# Reading a minibinder interface, mutation by mutation

Let's begin with the surface our binder covers. On one side, a helix displays methionine, isoleucine and leucine side chains beside a glutamate. Next to it runs a stretch of loops and short helical turns, where a leucine and a phenylalanine lie among polar and charged neighbours. This surface belongs to our target, a carrier domain-containing protein from Actinomycetes.

Here is the target sequence: MTDRETLAGRQTPAGRETPAGDALDERFVELLRGVLPAAKRAEPITPDLDLKAAGLDSMATIELLLRLENAYRVTLPDSALNGRTFATPAAVWSAVEEQREA

And here is our starting design, a helical minibinder of 80 residues: MAEQIEFLAEIVAGLRDEYRASGGGSSPRIRRLRRRVQRNLRRFRRSIRRAARSAEDSPEMRRARREFRQLEARFERRFQ

Predicted structure:
């Protein structure tokens, strides 16, 4: 169990390109599913899902914000605190990823 | 700027409704959410003050500062 596997995969760890966009992290999807209404949890969570239409209200947004910041050890900047960021899963994830890089 | 203030105002309203629904007793969960929102409001206030110093003196900036100040006051009054 050495860092050689990490070094051998230096193309990936270096984060040479992270616009993956389409592949949402499974942990992120589960956190997001946990704050949506139970009636909407059976629906697919796609990158373009309209979160407000799916039931992401203000309390769910606060809960999601807390869970994301705790799980990924980030703090979303003021510029991310708006309706566009929380409009779709892709937008939320993009904001989280930007903070992990910073 | 106005979008961010509207977003924060909705969050404050939702948190206030949850606080009232709990009978005004502060559960550990409500206290954690309140502290988180308070932290966000304080950070946003600093951003507005910085932007106001470096941006043109616009009617939109003045309105945003007034609206945010009112939001902060409502938040503090509702949870004292």
């Amino acid at each position: 169990m050495t860092d050689r596997e990490t070094l051998a995969g230096r193309q990936t760890p270096a984060g040479r390109e992270t616009p993956a966009g389409d592949a949402l992290d499974e942990r992120f999807v589960e956190l997001l599913r946990g704050v949506l209404p139970a009636a909407k949890r059976a629906e697919p969570i796609t990158p373009d899902l309209d979160l407000k239409a799916a039931g992401l209200d203000s309390m769910a947004t606060i809960e999601l914000l807390l869970r994301l910041e705790n799980a990924y050890r980030v703090t979303l900047p003021d510029s991310a605190l708006n309706g566009r960021t929380f409009a779709t899963p892709a937008a939320v994830w993009s904001a989280v990823e930007e903070q992990r890089e910073a | 700027m106005a979008e961010q203030i509207e977003f924060l105002a909705e969050i404050v309203a939702g948190l206030r409704d949850e606080y009232r629904a709990s009978g005004g007793g502060s559960s550990p969960r409500i206290r954690r959410l309140r502290r988180r929102v308070q932290r966000n409001l304080r950070r946003f206030r600093r951003s507005i003050r910085r932007a106001a110093r470096s941006a043109e003196d616009s009617p939109e900036m003045r309105r945003a500062r007034r609206e945010f100040r009112q939001l902060e006051a409502r938040f503090e009054r509702r949870f004292q």

Every structure here is predicted, and every outcome comes from comparing computed interfaces, so nothing is measured. We judge each variant against the best design so far, which I'll call the reference.

## 1. R36A

R36A, in the binder's second helix, is predicted to be beneficial. The arginine lies against the target's Leu66 and forms a salt bridge with its Glu69. Alanine gives up that bridge, keeps Leu66 and also meets the target's Ile62. My reading is that a small nonpolar side chain lets the helix settle against this hydrophobic patch, which may be worth more than the ion pair. We carry Ala36 forward.

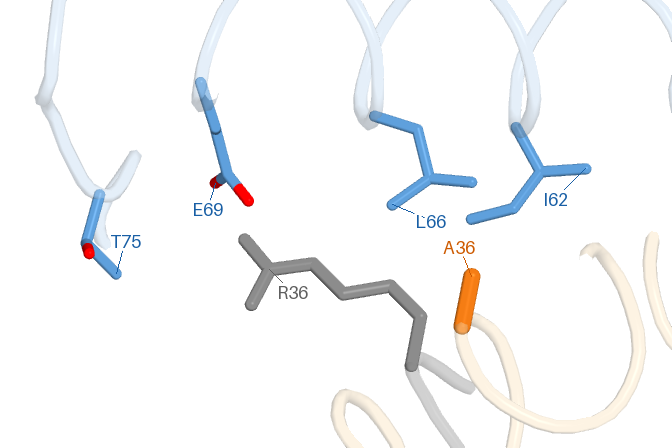
R36A, with the old side chain in gray, the new one in orange, and the target's Ile62, Leu66, Glu69 and Thr75 in blue. Here and below, any dashes link polar atoms that lie close in one sampled model; the text counts only contacts that most of the models share.

## 2. S47E

Further along that helix, S47E is predicted to be deleterious. Serine makes a hydrogen bond to the target's Asp78. Glutamate still touches that aspartate, but now negative charge sits beside negative charge. Trading a hydrogen bond for repulsion is the likely cost, so we keep Ser47.

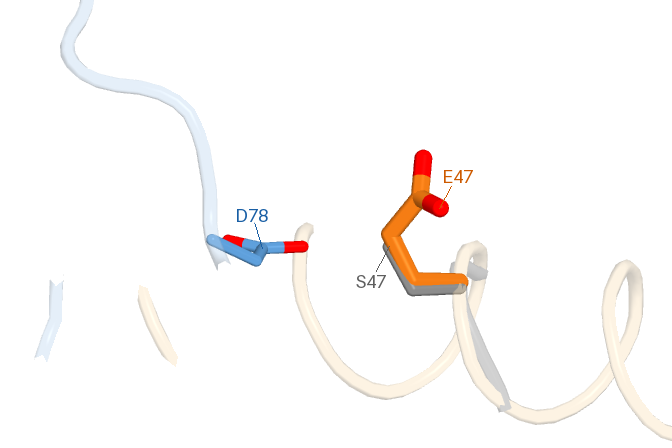
S47E beside the target's Asp78.

## 3. F7Y and L33V

This variant combines F7Y in the first helix with L33V in the second, and the prediction is deleterious. Tyrosine keeps the phenylalanine's contacts with the target's Thr61, Leu81, Asn82 and Phe86, and adds Gly83. Valine, like leucine, meets the target's Met59, Ile62 and Glu63. Elsewhere, the binder's Glu3 and Arg29 gain contacts, while its Arg32 leaves the target's Leu66.

Perhaps the added hydroxyl is awkward to bury, or perhaps the shorter, branched valine suits the helix less well. We can't separate the two, and we keep neither.

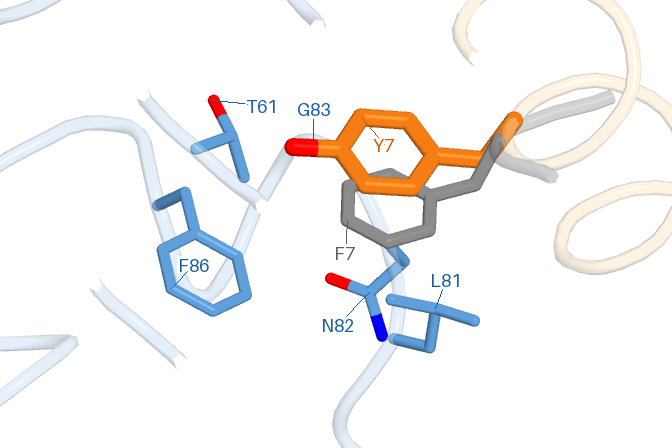
F7Y among the target's Thr61, Leu81, Asn82, Gly83 and Phe86.

## 4. F44L

For F44L, in the second helix, the predicted effect is beneficial. The phenylalanine rests against the target's Asp78, whereas leucine only grazes it. Meanwhile the binder's Gln4 gains a hydrogen bond to the backbone of that aspartate and a contact with the target's Leu81. A bulky ring is an indifferent partner for a carboxylate, and removing it may let the neighbouring helix sit better. Leu44 joins the reference.

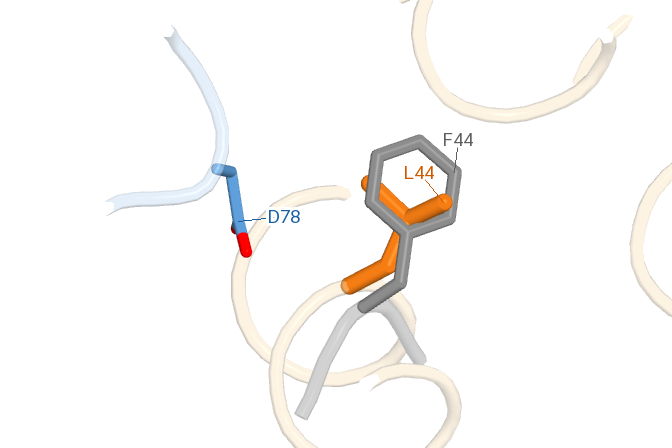
F44L next to the target's Asp78.

## 5. Q4N and R29E

Together, Q4N in the first helix and R29E in the second are predicted to be strongly deleterious. In the reference, the binder's Gln4 reaches the target's Asp78 backbone and Leu81, and the binder's Arg29 pairs with the target's Glu63. The variant can't be placed reliably on the target, so we have no new contacts to read. Asparagine may be too short, and glutamate may repel Glu63, but either mutation could be responsible. The reference stands.

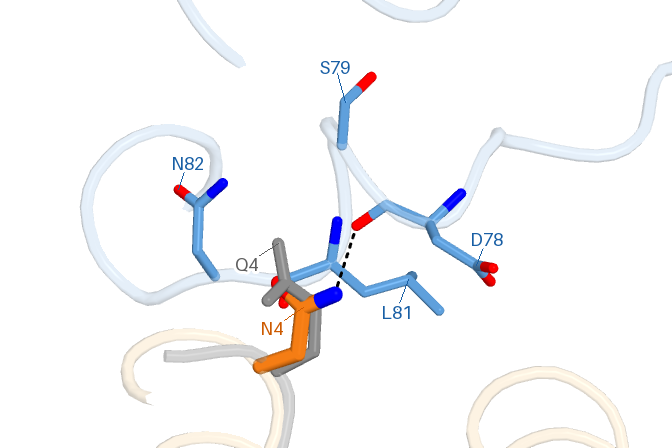
Q4N with the target's Asp78, Ser79, Leu81 and Asn82.

## 6. L33Y

Back in the second helix, L33Y is predicted to be beneficial. Tyrosine retains the leucine's contacts with the target's Met59, Ile62 and Glu63, extends to Leu66, and makes a hydrogen bond to Glu63. There is a price: the binder's Arg29 loses its salt bridge to that glutamate, and its Gln4 slips off the target's Leu81. Still, a broad ring with a polar tip seems well matched to a greasy patch with an acidic edge. We adopt Tyr33.

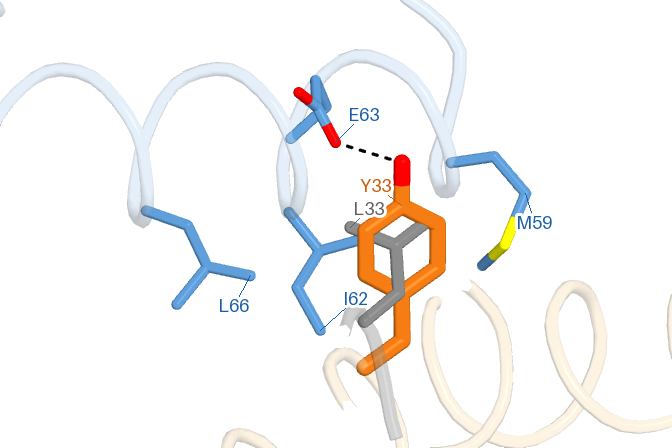
L33Y against the target's Met59, Ile62, Glu63 and Leu66.

## 7. E3F

Near the start of the first helix, E3F is predicted to be neutral. Glutamate forms a salt bridge with the target's Arg84, and phenylalanine leans against the same residue. Arginine can partner both acids and aromatic rings, so one interaction plausibly stands in for the other. Glu3 stays.

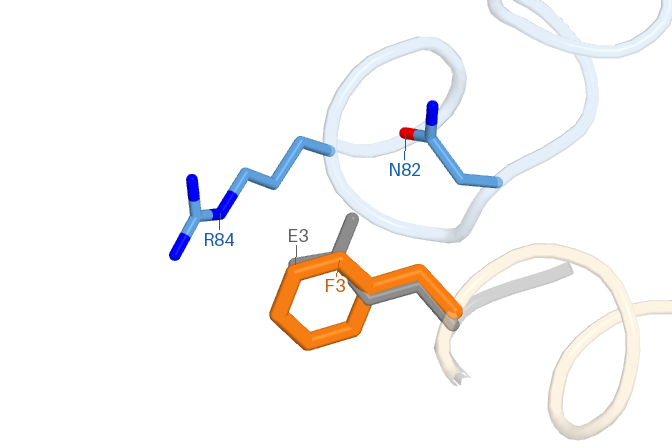
E3F near the target's Asn82 and Arg84.

## 8. F7Q

One turn along, the prediction for F7Q is strongly deleterious. The phenylalanine nestles among the target's Thr61, Leu81, Asn82 and Phe86, and with glutamine there, no dependable arrangement of the complex emerges. I infer that the ring is an anchor, supplying nonpolar surface that a flexible amide can't replace. We hold on to Phe7.

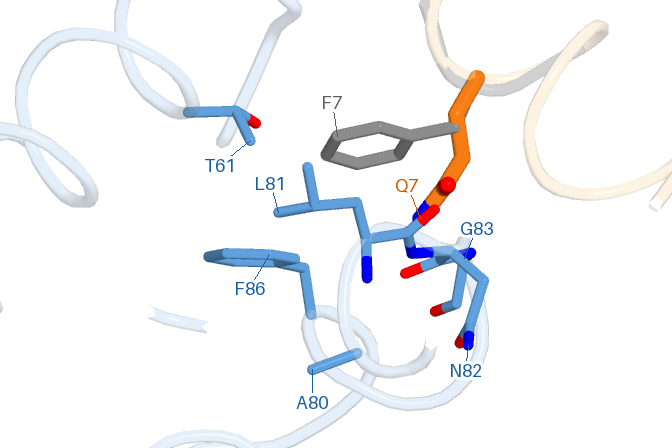
F7Q, laid onto the earlier design's pose, with the target's Thr61, Leu81, Asn82 and Phe86 among the residues drawn.

## 9. Y33F

Y33F removes just a hydroxyl group, and it is predicted to be deleterious. The ring still covers the target's Met59, Ile62, Glu63 and Leu66, but the hydrogen bond to Glu63 is gone. A new salt bridge between the binder's Arg43 and the target's Asp78 doesn't make up the difference. This clean comparison suggests that the hydroxyl itself contributes, and tyrosine remains.

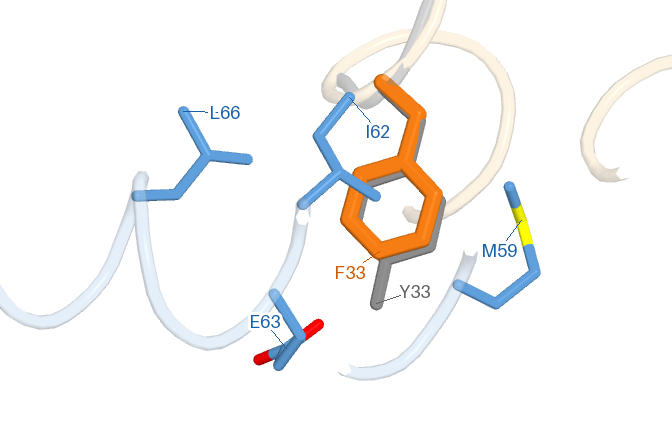
Y33F facing the target's Met59, Ile62, Glu63 and Leu66.

## 10. L44H

With L44H, we get a strongly deleterious prediction. The leucine makes only glancing contact with the target's Asp78, yet the histidine variant has no trustworthy placement on the target. The contacts don't explain so large an effect. Since leucine also outranks phenylalanine here, rings may simply fit poorly. We keep Leu44.

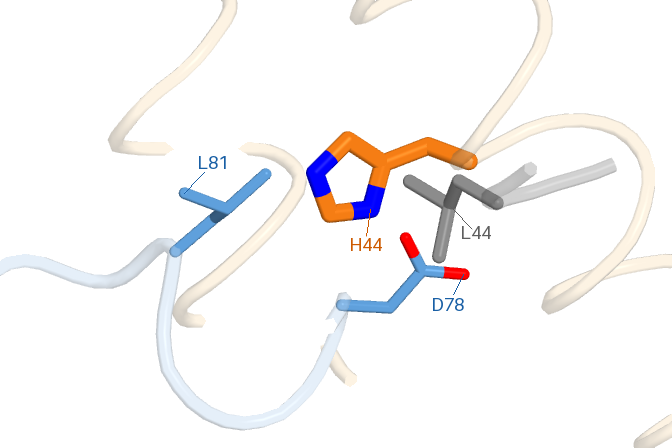
L44H alongside the target's Asp78 and Leu81.

## 11. Y33R

Now take Y33R, which is predicted to be strongly deleterious. Arginine stays against the target's Met59 and Ile62 and forms a salt bridge with Glu63, but loses the tyrosine's contact with Leu66. The binder's Val37 also comes onto the target's Ile62. Pairing opposite charges sounds attractive, but it apparently can't replace a ring spread across this patch. The reference is unchanged.

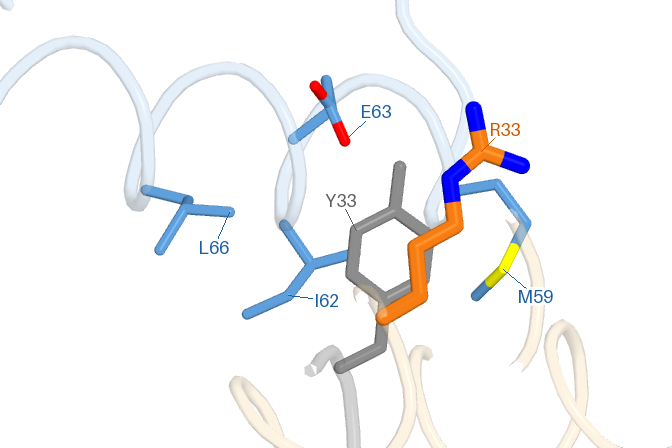
Y33R with the target's Met59, Ile62, Glu63 and Leu66.

## 12. Q4F

In the first helix, Q4F is predicted to be strongly deleterious. In the current reference, the glutamine only brushes the target's Asp78, Ser79, Leu81 and Asn82. Phenylalanine presses against Asp78 and Leu81, while the binder's Asn40 loses its own contact with Leu81. The binder also gains a backbone hydrogen bond between its Glu10 and the target's Ser58, and a salt bridge from its Arg43 to the target's Asp78.

So added contacts needn't mean a better design. The rigid ring may crowd the second helix away from Leu81, and we leave it behind.

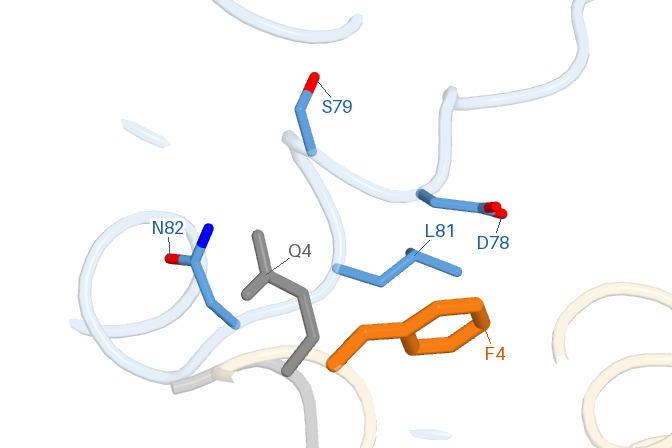
Q4F beside the target's Asp78, Ser79, Leu81 and Asn82.

## 13. E10S

The predicted effect of E10S, also in the first helix, is neutral. Glutamate lies just within reach of the target's Lys52 and Ser58, and serine keeps only a faint contact with Ser58. This looks like the rim of the interface, with little to lose. The reference retains Glu10.

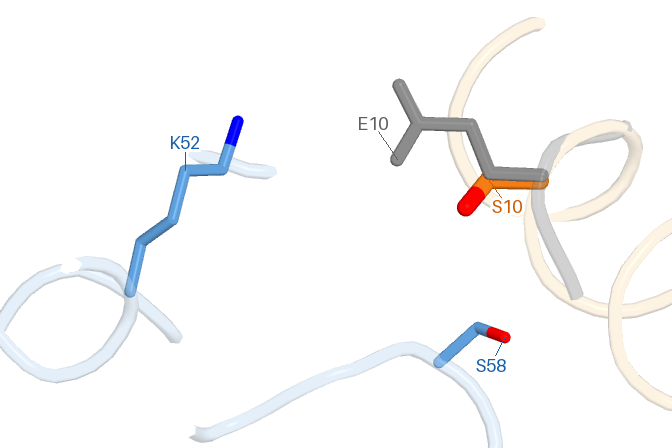
E10S near the target's Lys52 and Ser58.

## 14. Q4M

Q4M comes out neutral in the prediction. Where glutamine skims the surface, methionine settles on the target's Asp78 and Leu81, and the binder's Arg43 again pairs with that aspartate. Notice the difference from phenylalanine: this time the binder's Asn40 keeps its contact. A flexible chain may fit where a ring can't, though it brings no clear gain. Gln4 stays.

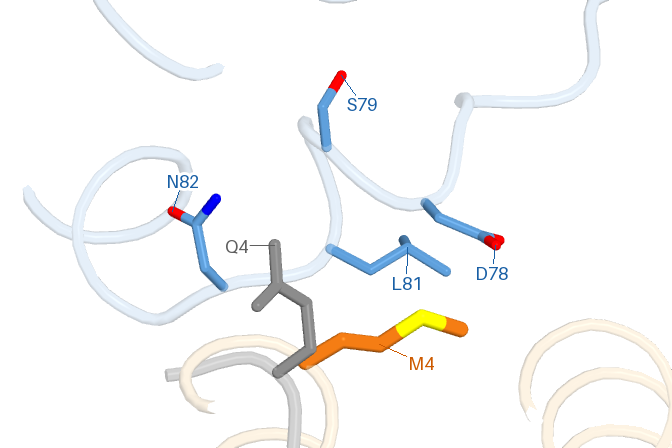
Q4M among the target's Asp78, Ser79, Leu81 and Asn82.

## 15. G25R and Y33R

Pairing G25R, in the loop between the first two helices, with Y33R is predicted to be strongly deleterious. Binder position 25 has no lasting contact with the target as either residue. Arg33 again bridges to the target's Glu63 and gives up Leu66, while the binder's Val37 and Arg43 gain contacts. Because Y33R fares similarly alone, it is probably enough to explain the result, and we learn little about G25R. Neither goes forward.

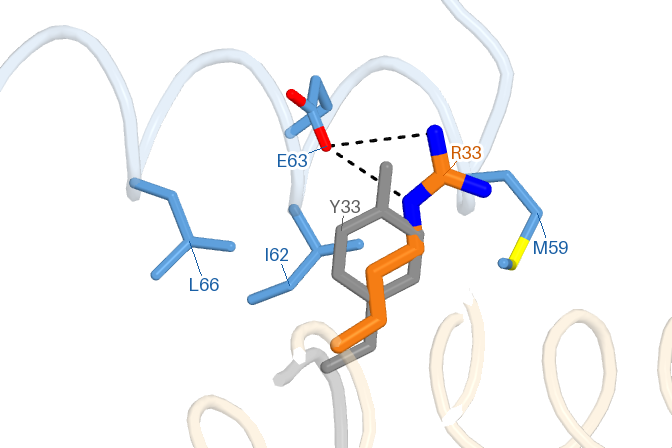
Y33R shown against the target's Met59, Ile62, Glu63 and Leu66.

## 16. A64L and R78I

A64L and R78I, both in the binder's third helix, are together predicted to be strongly beneficial. Neither position makes steady contact with the target before or after, so the contacts offer no explanation. The new hydrophobic side chains might firm up the binder's own fold and support the helices that face the target. That is conjecture, and we can't credit either mutation alone. We keep both.

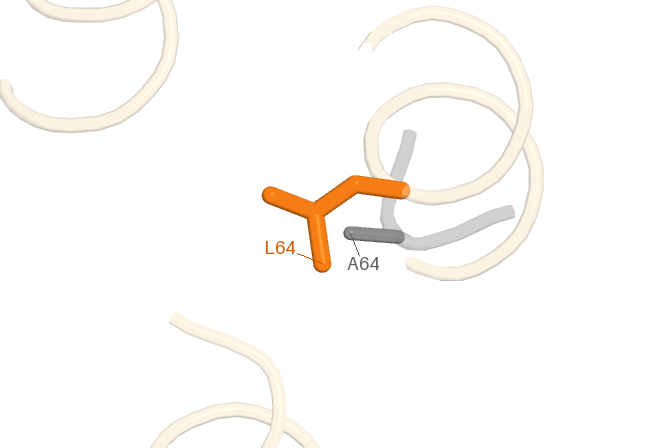
A64L, with no target residue close enough to be drawn.

## What this target wants

Our best design carries L33Y, R36A, F44L, A64L and R78I. It ranks far above the start, and its interface is predicted with confidence.

Here is its sequence: MAEQIEFLAEIVAGLRDEYRASGGGSSPRIRRYRRAVQRNLRRLRRSIRRAARSAEDSPEMRRLRREFRQLEARFERIFQ

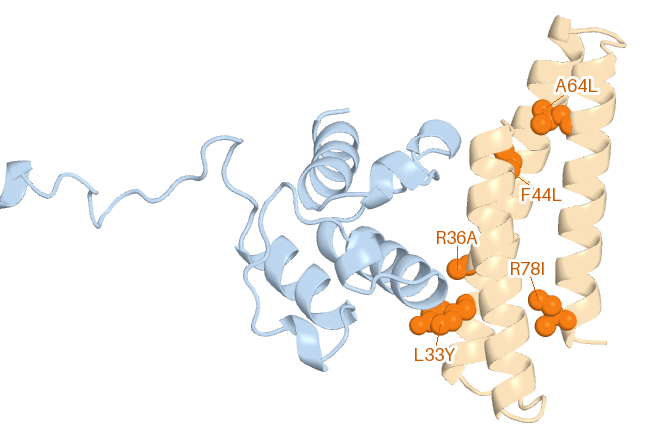
The whole final complex, with the target in pale blue, the binder in pale orange, and side chains that differ from the start as orange spheres.

So what should you take home? The predictions favor two aromatic anchors on the binder. Phe7 sits among the target's Thr61, Leu81, Asn82 and Phe86. Tyr33 spans the target's Met59, Ile62 and Leu66 and offers its hydroxyl to Glu63. A small alanine is favored over arginine at binder position 36, and the binder's Ile11 and Leu15 complete the nonpolar cover.

Around the target's Asp78, the favored design places a hydrogen-bonding Ser47, a positive Arg43 and an aliphatic Leu44. Binder positions 3 and 10 tolerate the mutations tried, and position 4 accepts glutamine or methionine. Away from the interface, the predictions favor the binder's Leu64 and Ile78 as a pair.

They disfavor glutamine at binder position 7, glutamate at 47, phenylalanine at 4, and either ring tried at 44. And at position 33, they favor keeping both ring and hydroxyl, even when a salt bridge is on offer.